The starting design is a 63-residue minibinder directed at a lysozyme inhibitor LprI family protein from Gammaproteobacteria. It rests its first and third helices against a mostly helical face of the target, with its N-terminal loop stretched alongside.

Target sequence: MNVKFWVFLTVFLSFNAFPGADLDDPCLAKNGGATAGYLCVDKKIKLTDIELNGSYKGAINRILVEAPDLEESFREAQRAWLKFKDSECEFIGSSLTSSPWTGVQIEECKLQMMKERIKYFNKVFVG

Starting binder: DDFVFTRDDETERKILLDFLADAIEAHPDGPAAGELRAARTLLESGRATSADFERVKKLLQSV

Here is the predicted structure of the unmutated complex.
Amino acid sequence: MNVKFWVFLTVFLSFNAFPGADLDDPCLAKNGGATAGYLCVDKKIKLTDIELNGSYKGAINRILVEAPDLEESFREAQRAWLKFKDSECEFIGSSLTSSPWTGVQIEECKLQMMKERIKYFNKVFVG
Amino acid sequence: DDFVFTRDDETERKILLDFLADAIEAHPDGPAAGELRAARTLLESGRATSADFERVKKLLQSV
Repeated sequence: MNVKFWVFLTVFLSFNAFPGADLDDPCLAKNGGATAGYLCVDKKIKLTDIELNGSYKGAINRILVEAPDLEESFREAQRAWLKFKDSECEFIGSSLTSSPWTGVQIEECKLQMMKERIKYFNKVFVG
Repeated sequence: DDFVFTRDDETERKILLDFLADAIEAHPDGPAAGELRAARTLLESGRATSADFERVKKLLQSV
């Protein structure tokens, strides 16, 4: 009984995790150009932002256990990082290309910085 | 209040306005031309909500 239930849940999740047949997915668009590129990165940023917030909360929780006096300095570092990310990526995206691709490159820069920040947060006070 | 999620609405508005300008130029008499110009006016007004931004993105994807 438990084996059948477990297999059914696995198959169900596999079917639901694959909207690739949806012609509206901007990451799967053929000849979508810069518009599809931007919409694809925007979708990835929304998902990555959820992960970044989760990893940040995890790091805060470990800091509160291990070194509570450092909580505020960690929060201040994150506030500074948010400003840096936006300014750096505006410059990098604008320097790499011109309209209409500038927006795609700005947001791709943000996505990569967020992924690196997640890796950092996952190591803060671990261990 | 210190969550990483920060939508930079000014940057997104500028990017979407650029895409709307290109779409209007490419399809000046197309079936979506009225909607594209209305979306441009809404974003230029500075009163667009997050839901409005998402609707503009769907409009651009459909053109």

Every structure and binding effect described here is computed, not measured. In the first helix, the binder's Ile15 and Phe19 flank the target's Tyr38. In the third, its Glu54 and Lys57 form salt bridges with the target's Lys46 and Asp42, respectively. Each step applies substitutions to the parent, the best design so far. Substituted residues are always the binder's.

Step 1 is Val4Ile, where the valine grazes the target's Asn53 and Leu82. The predicted binding call is no change, and the parent stays. Isoleucine only brushes the target's Asn53, so its extra carbon seems to find little to bury.

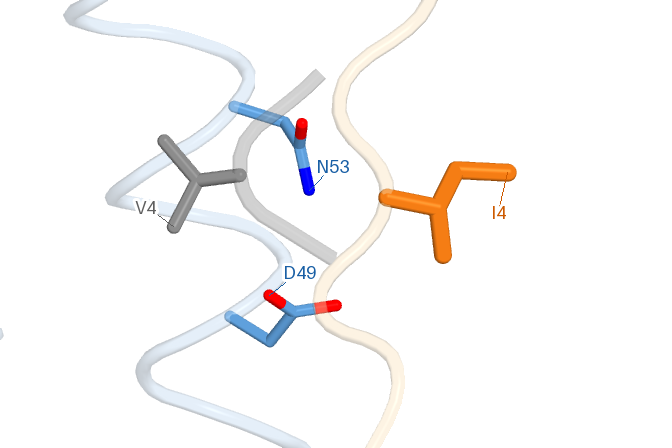
Val4Ile near the target's Asp49 and Asn53, with the old binder laid onto the new pose, the old side chain gray, the new one orange and target residues blue. Only one of the repeated predictions is pictured each time, with dashes for its possible hydrogen bonds; a bond that most other predictions lack is treated as absent in the text.

Step 2 is Asp2Gln + Phe19Gln + Glu54Asp. Asp2 pairs with the target's Arg75 and Arg79, Phe19 covers its Ala34, Thr35 and Tyr38, and Glu54 reaches its Lys46. With these substitutions, the binder is predicted to bind far less avidly. It cannot be placed reliably. Removing a charge, making a hydrophobic contact polar and shortening an acid could each contribute.

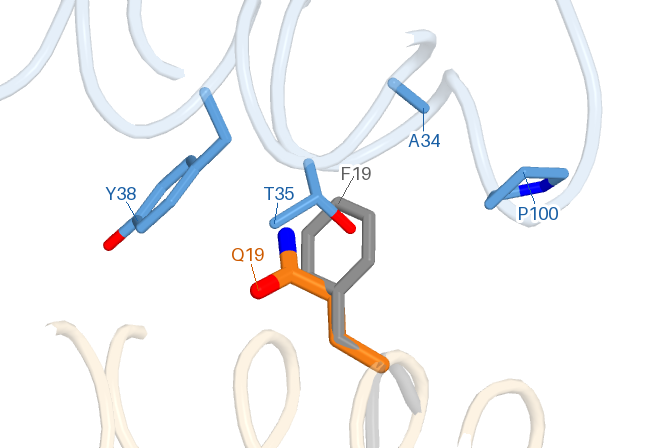
Phe19Gln, overlaid on the parent's pose, near the target's Ala34, Thr35 and Tyr38.

Step 3 is Phe5Leu + Asp18Glu + Glu54Pro + Gln61Phe. Phe5 lies against the target's Asn53, Asp18 has no lasting partner, and Glu54 has its salt bridge. Gln61 touches the target's Leu39 and hydrogen-bonds to its Asp24 backbone. Judged against the parent, the variant's predicted hold is much looser. No dependable pose emerges. Proline may disrupt the third helix, and phenylalanine cannot make the glutamine's hydrogen bond.

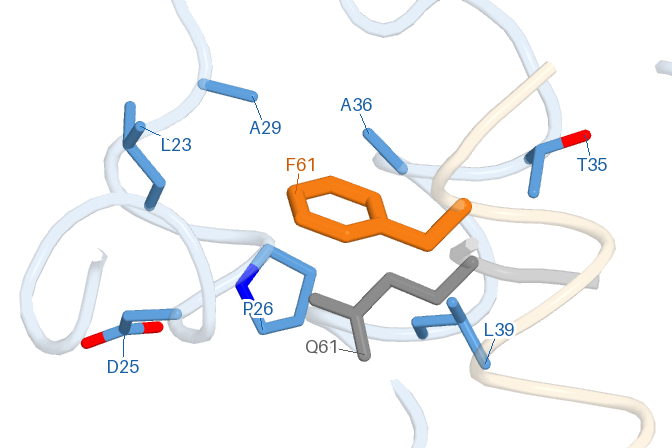
Gln61Phe near the target's Pro26, Thr35 and Leu39.

Step 4 is Asp2His + Phe3Arg + Thr11Met + Leu60Phe. Asp2 pairs with the target's arginines, and Phe3 leans on the target's Lys57. Thr11 skims its Glu90, Ile106, Glu107 and Lys110, and Leu60 its Thr35. The computed binding call is a large loss, with the docking uncertain. One possible cause is that the loop becomes more positive beside basic target residues.

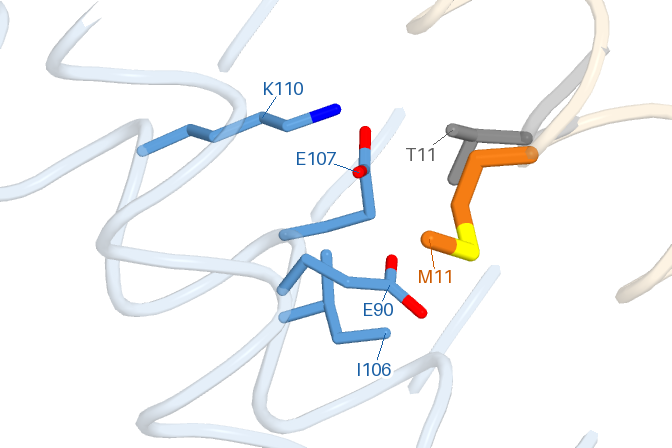
Thr11Met, overlaid on the parent's pose, near the target's Glu90, Ile106, Glu107 and Lys110.

Step 5 is Asp8Asn + Asp18Glu + Phe19Leu. Asp8 sits near the target's like-charged Asp86, Asp18 is unengaged, and Phe19 occupies the patch beside the target's Tyr38. The binder may well bind more avidly, by prediction, and this variant becomes the parent. Asn8 has no regular partner, and Leu19 keeps the phenylalanine's contacts. Glu18 brushes the target's Ser99 and Pro100, and the binder's Asp22 now rests on that proline. Relief of charge repulsion is a plausible reason, though no substitution is isolated.

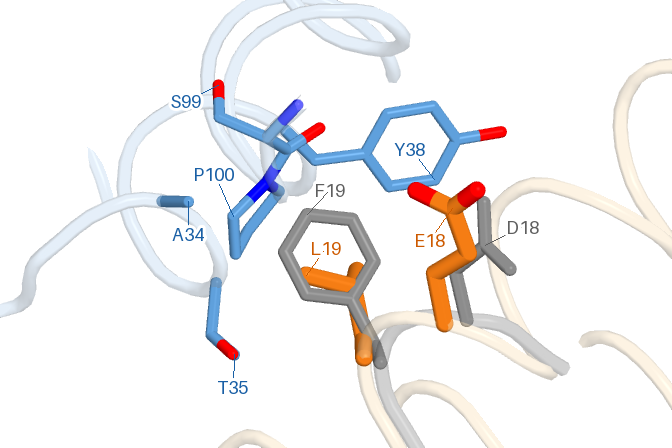
Phe19Leu and Asp18Glu near the target's Thr35, Tyr38, Ser99 and Pro100.

Step 6 is Phe3Asp + Leu19Gln + Lys57Glu. Phe3 now lies against the target's Arg79 and Leu82, Leu19 against its Tyr38 patch, and Lys57 against its Leu39 and Asp42. Next to the parent, the modelled hold is far looser, and the pose is unresolved. Hydrophobic side chains turn polar while an acid replaces the partner of the target's Asp42, and any of these could be costly.

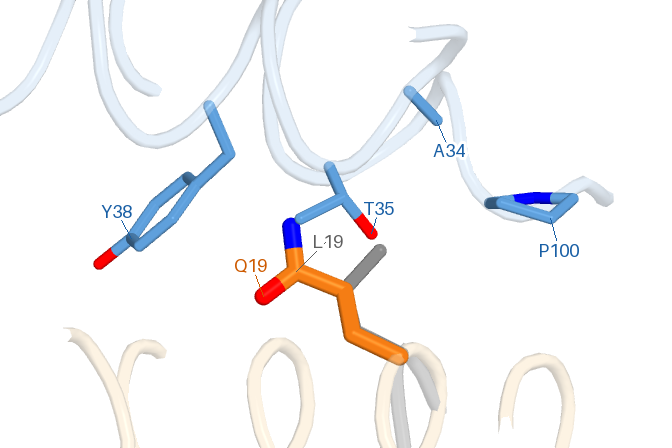
Leu19Gln, overlaid on the parent's pose, near the target's Ala34, Thr35 and Tyr38.

Step 7 is Glu12Lys. The glutamate rests on and hydrogen-bonds to the target's Tyr38, close to its Asp42. The predicted call is a loss. Lysine only grazes both residues, so a charge reversal that looks attractive on paper yields no salt bridge. The acid may serve a purpose that its nearest charged neighbor does not reveal.

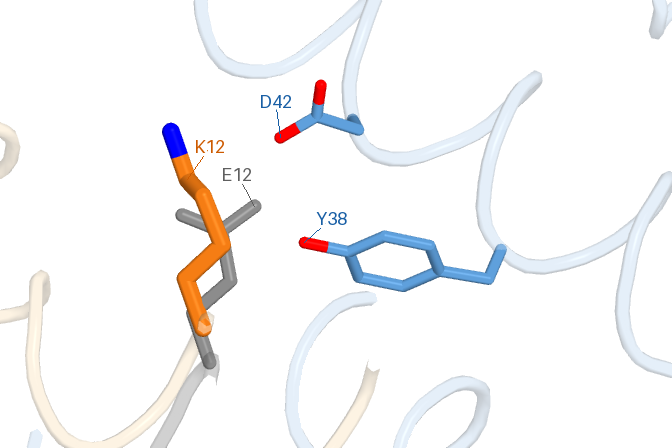
Glu12Lys near the target's Tyr38 and Asp42.

Step 8 is Val4Ile + Phe5Lys + Glu12Asp + Glu18Gln. In this parent, Val4 meets the target's Asn53, and Phe5 its Asp49, Lys85 and Met114. Glu12 bonds to its Tyr38, and Glu18 skims its Ser99 and Pro100. With this set, the binder is expected to bind more avidly, and all four substitutions are carried forward.

Ile4 makes a backbone hydrogen bond to the target's Asn53, Lys5 just reaches its Leu82, Asp12 lies near its Glu107, and Gln18 hydrogen-bonds to its Ser99. The binder's Asn8 and Lys14 gain a hydrogen bond to the target's Asp86 and a salt bridge with its Glu90, respectively, while the binder's Asp22 eases off the target's Pro100. The loop may be seated better, but the credit belongs to the group.

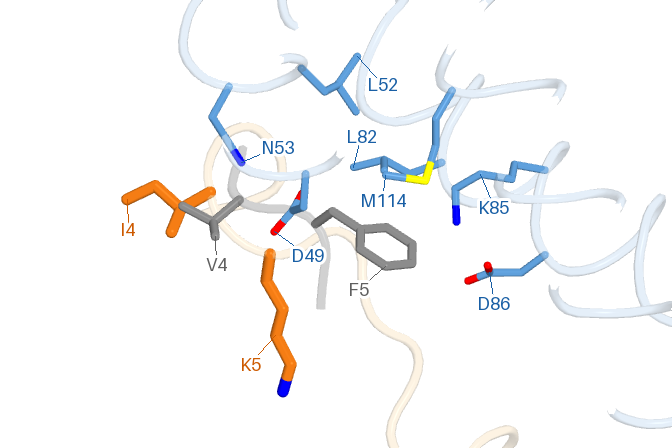
Val4Ile and Phe5Lys near the target's Asp49, Asn53, Leu82 and Lys85.

Step 9 is Thr6Val + Leu16Ala + Glu54Lys. Thr6 hydrogen-bonds to the target's Asp49 and, through the backbone, to its Lys85. Leu16 presses on the target's Tyr38, and Glu54 pairs with its Lys46. Against the parent, the predicted hold is much looser, with no trustworthy placement. Valine lacks the hydroxyl, alanine offers less surface, and lysine would face another lysine, so several causes are possible.

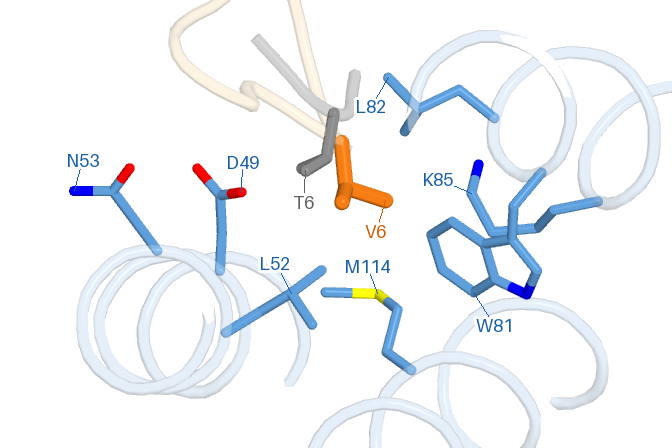
Thr6Val near the target's Asp49, Leu82, Lys85 and Met114.

Step 10 is Phe3Leu + Lys14His + Lys57Tyr. Phe3 now contacts the target's Asn53, while Lys14 and Lys57 pair with its Glu90 and Asp42. The computed call is a large loss. The binder finds no clear position, perhaps because it gives up positive charges that suit this acidic surface.

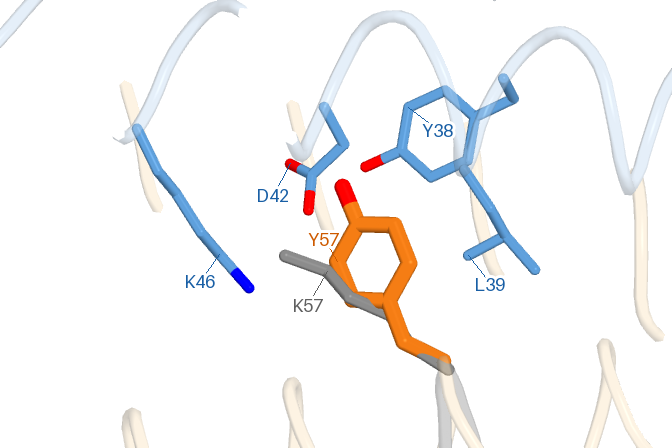
Lys57Tyr, overlaid on the parent's pose, near the target's Leu39, Asp42 and Lys46.

Step 11 is Asp22Met, where the aspartate lightly touches the target's Ser99 and Pro100. The binder is predicted to bind more avidly, and the variant becomes the parent. Methionine settles against the target's Pro100, although the binder's Gln18 draws back from the neighboring serine. A flexible, nonpolar side chain probably suits the proline ring better than a carboxylate, which is costly to strip of water.

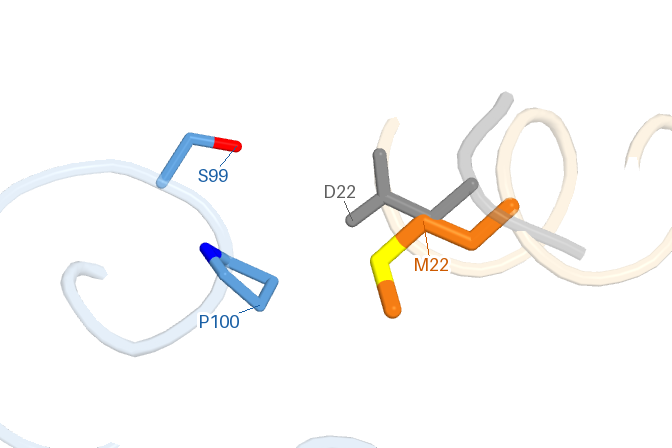
Asp22Met near the target's Ser99 and Pro100.

Step 12 is Arg7Val + Ile15Ser + Glu54Trp. Arg7 and Glu54 form salt bridges with the target's Asp42 and Lys46, and Ile15 nestles among its Tyr38, Gly103 and Glu107. Compared with the parent, the modelled hold is far looser. The pose is indeterminate, plausibly because charge pairing and hydrophobic bulk go together.

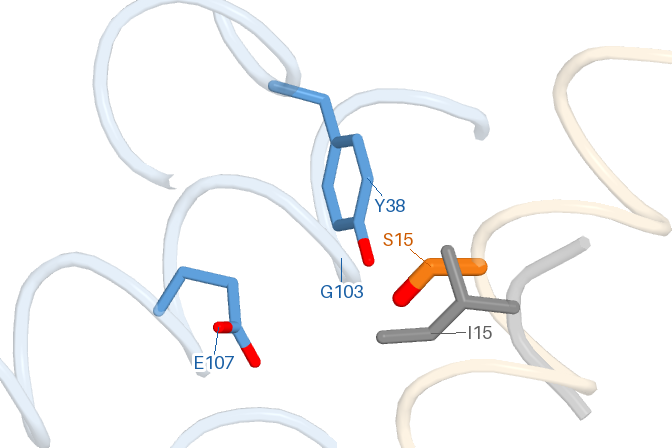
Ile15Ser near the target's Tyr38, Gly103 and Glu107.

Step 13 is Asp12Asn, where the aspartate sits near the target's like-charged Glu107. The predicted call is a loss. Asparagine gains a hydrogen bond to the target's Tyr38, but the binder's Asn8 loses its bond to the target's Asp86, and its Ile4 leaves the target's Gln78. As in step 7, giving up the acid is unfavorable, for reasons the local contacts do not settle.

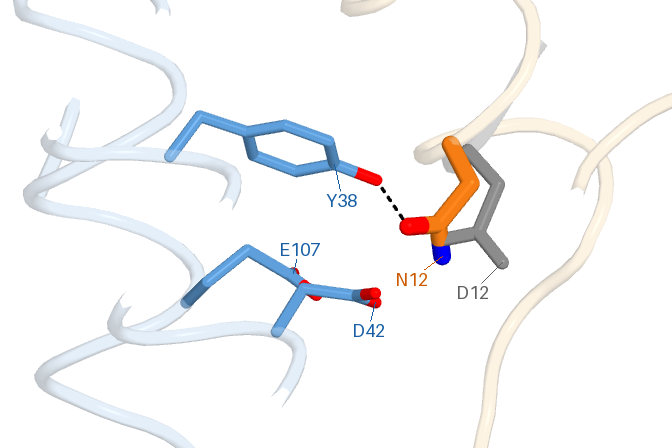
Asp12Asn near the target's Tyr38, Asp42 and Glu107.

Step 14 is Asp1Val + Phe3Ile + Leu19Tyr. Asp1 makes a backbone hydrogen bond to the target's Arg75, Phe3 touches its Asn53, and Leu19 covers its Thr35 and Tyr38. With these changes, the binder is expected to bind less avidly. Tyr19 reaches farther, adding the target's Ala34 and a hydrogen bond to its Pro100 backbone, but Val1 and Ile3 make only glancing contact. The looser loop may outweigh anything tyrosine adds.

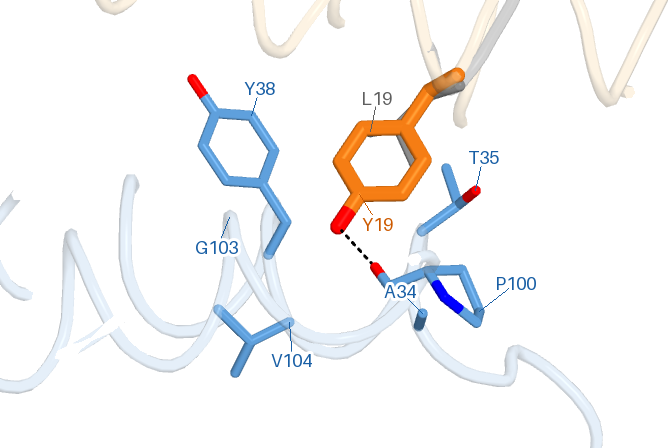
Leu19Tyr near the target's Ala34, Thr35, Tyr38 and Pro100.

Step 15 is Ile15Gln, at the site lined by the target's Tyr38, Gly103 and Glu107. Relative to the parent, the predicted hold is much looser. Glutamine still meets the tyrosine and glycine, and it hydrogen-bonds to the target's backbone at Pro100 and Gly103. Those bonds apparently cannot replace isoleucine's fit.

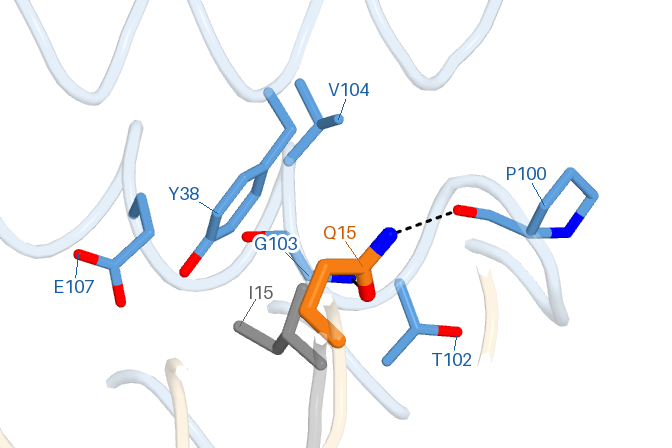
Ile15Gln near the target's Tyr38, Pro100, Gly103 and Glu107.

Step 16 is Ile15Leu, exchanging the isoleucine against the target's Tyr38 for its isomer. The computed call is a large loss. Leucine touches the same target residues, so contacts do not explain it. Hydrophobicity alone seems insufficient, and the site may need isoleucine's branch close to the backbone.

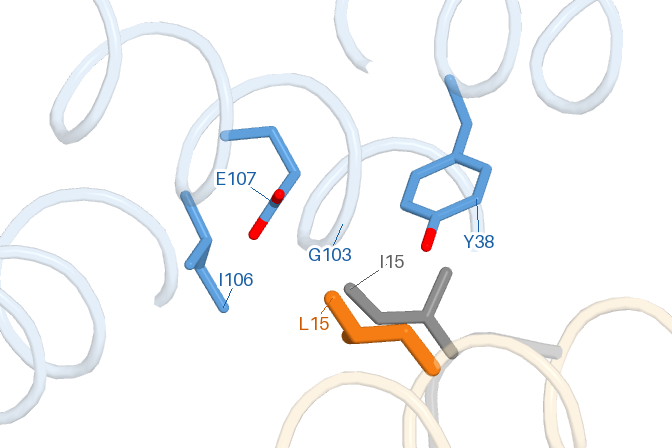
Ile15Leu near the target's Tyr38, Gly103, Ile106 and Glu107.

Step 17 is Asp2Ala + Ile15Asn + Gln61Ser. Asp2 pairs with the target's Arg75, Ile15 fills its usual site, and Gln61 contacts the target's Asp24 backbone and Leu39. The binder is predicted to bind far less avidly. Ala2 has no partner, Asn15 keeps the target's Tyr38 and Gly103 but not its Glu107, and Ser61 only skims its Leu39. Losing Ile15 could be enough, though the other substitutions may contribute.

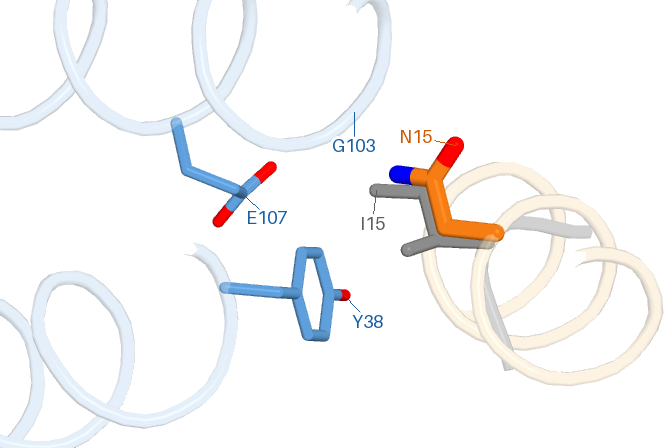
Ile15Asn near the target's Tyr38, Gly103 and Glu107.

Step 18 is Ile4Phe + Arg7Asp + Gln18His. Ile4 bonds to the target's Asn53 and lies against its Tyr56, Gln78 and Leu82. Arg7 pairs with its Asp42, and Gln18 brushes its Ser99 and Pro100. Judged against the parent, the modelled hold is far looser. Phe4 and His18 keep their predecessors' partners, but Asp7 has none, the pose moves, and the binder's Asp1 loses its bond to the target's Arg75. Charge reversal beside the target's Asp42 is a likely contributor.

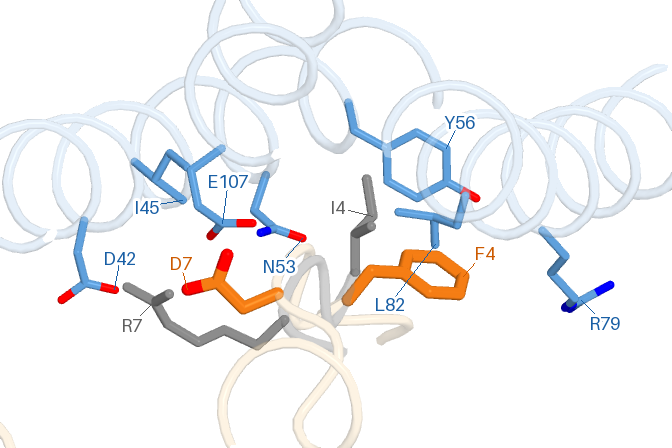
Ile4Phe and Arg7Asp near the target's Asp42, Asn53, Tyr56 and Leu82.

The best design is the one from step 11, carrying Val4Ile + Phe5Lys + Asp8Asn + Glu12Asp + Asp18Gln + Phe19Leu + Asp22Met. Its interface is modelled with confidence, and its predicted binding is far better than the starting design's.

Final binder: DDFIKTRNDETDRKILLQLLAMAIEAHPDGPAAGELRAARTLLESGRATSADFERVKKLLQSV

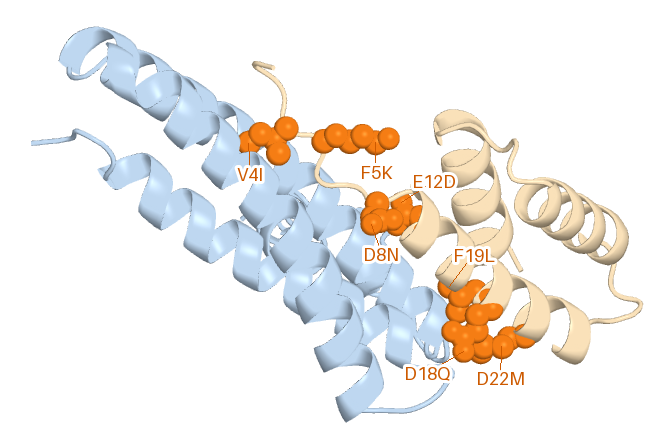
The final complex, with the target pale blue, the binder pale orange and the side chains that differ from the start as orange spheres.

The predictions favor a hydrophobic first helix against the target's Tyr38 and Pro100. The clearest evidence supports isoleucine at binder position 15 and methionine over aspartate at 22, with leucines at 16 and 19 completing the surface. They also favor an acid at binder position 12, even with target acids nearby.

The remaining preferences rest on grouped substitutions and are less certain. In the binder's loop, they are a nonpolar Ile4 against the target's Tyr56 and Leu82, the Thr6 hydroxyl for its Asp49, and a neutral Asn8 for its Asp86. Charges are best kept complementary: the binder's Asp2 with the target's Arg75, Arg7 and Lys57 with its Asp42, and Glu54 with its Lys46. The binder's Gln61 adds a hydrogen bond to the target's Asp24 backbone. The predictions argue against removing or reversing those charges, making the hydrophobic center polar, or assuming that an isomer or an extra hydrogen bond will preserve the fit.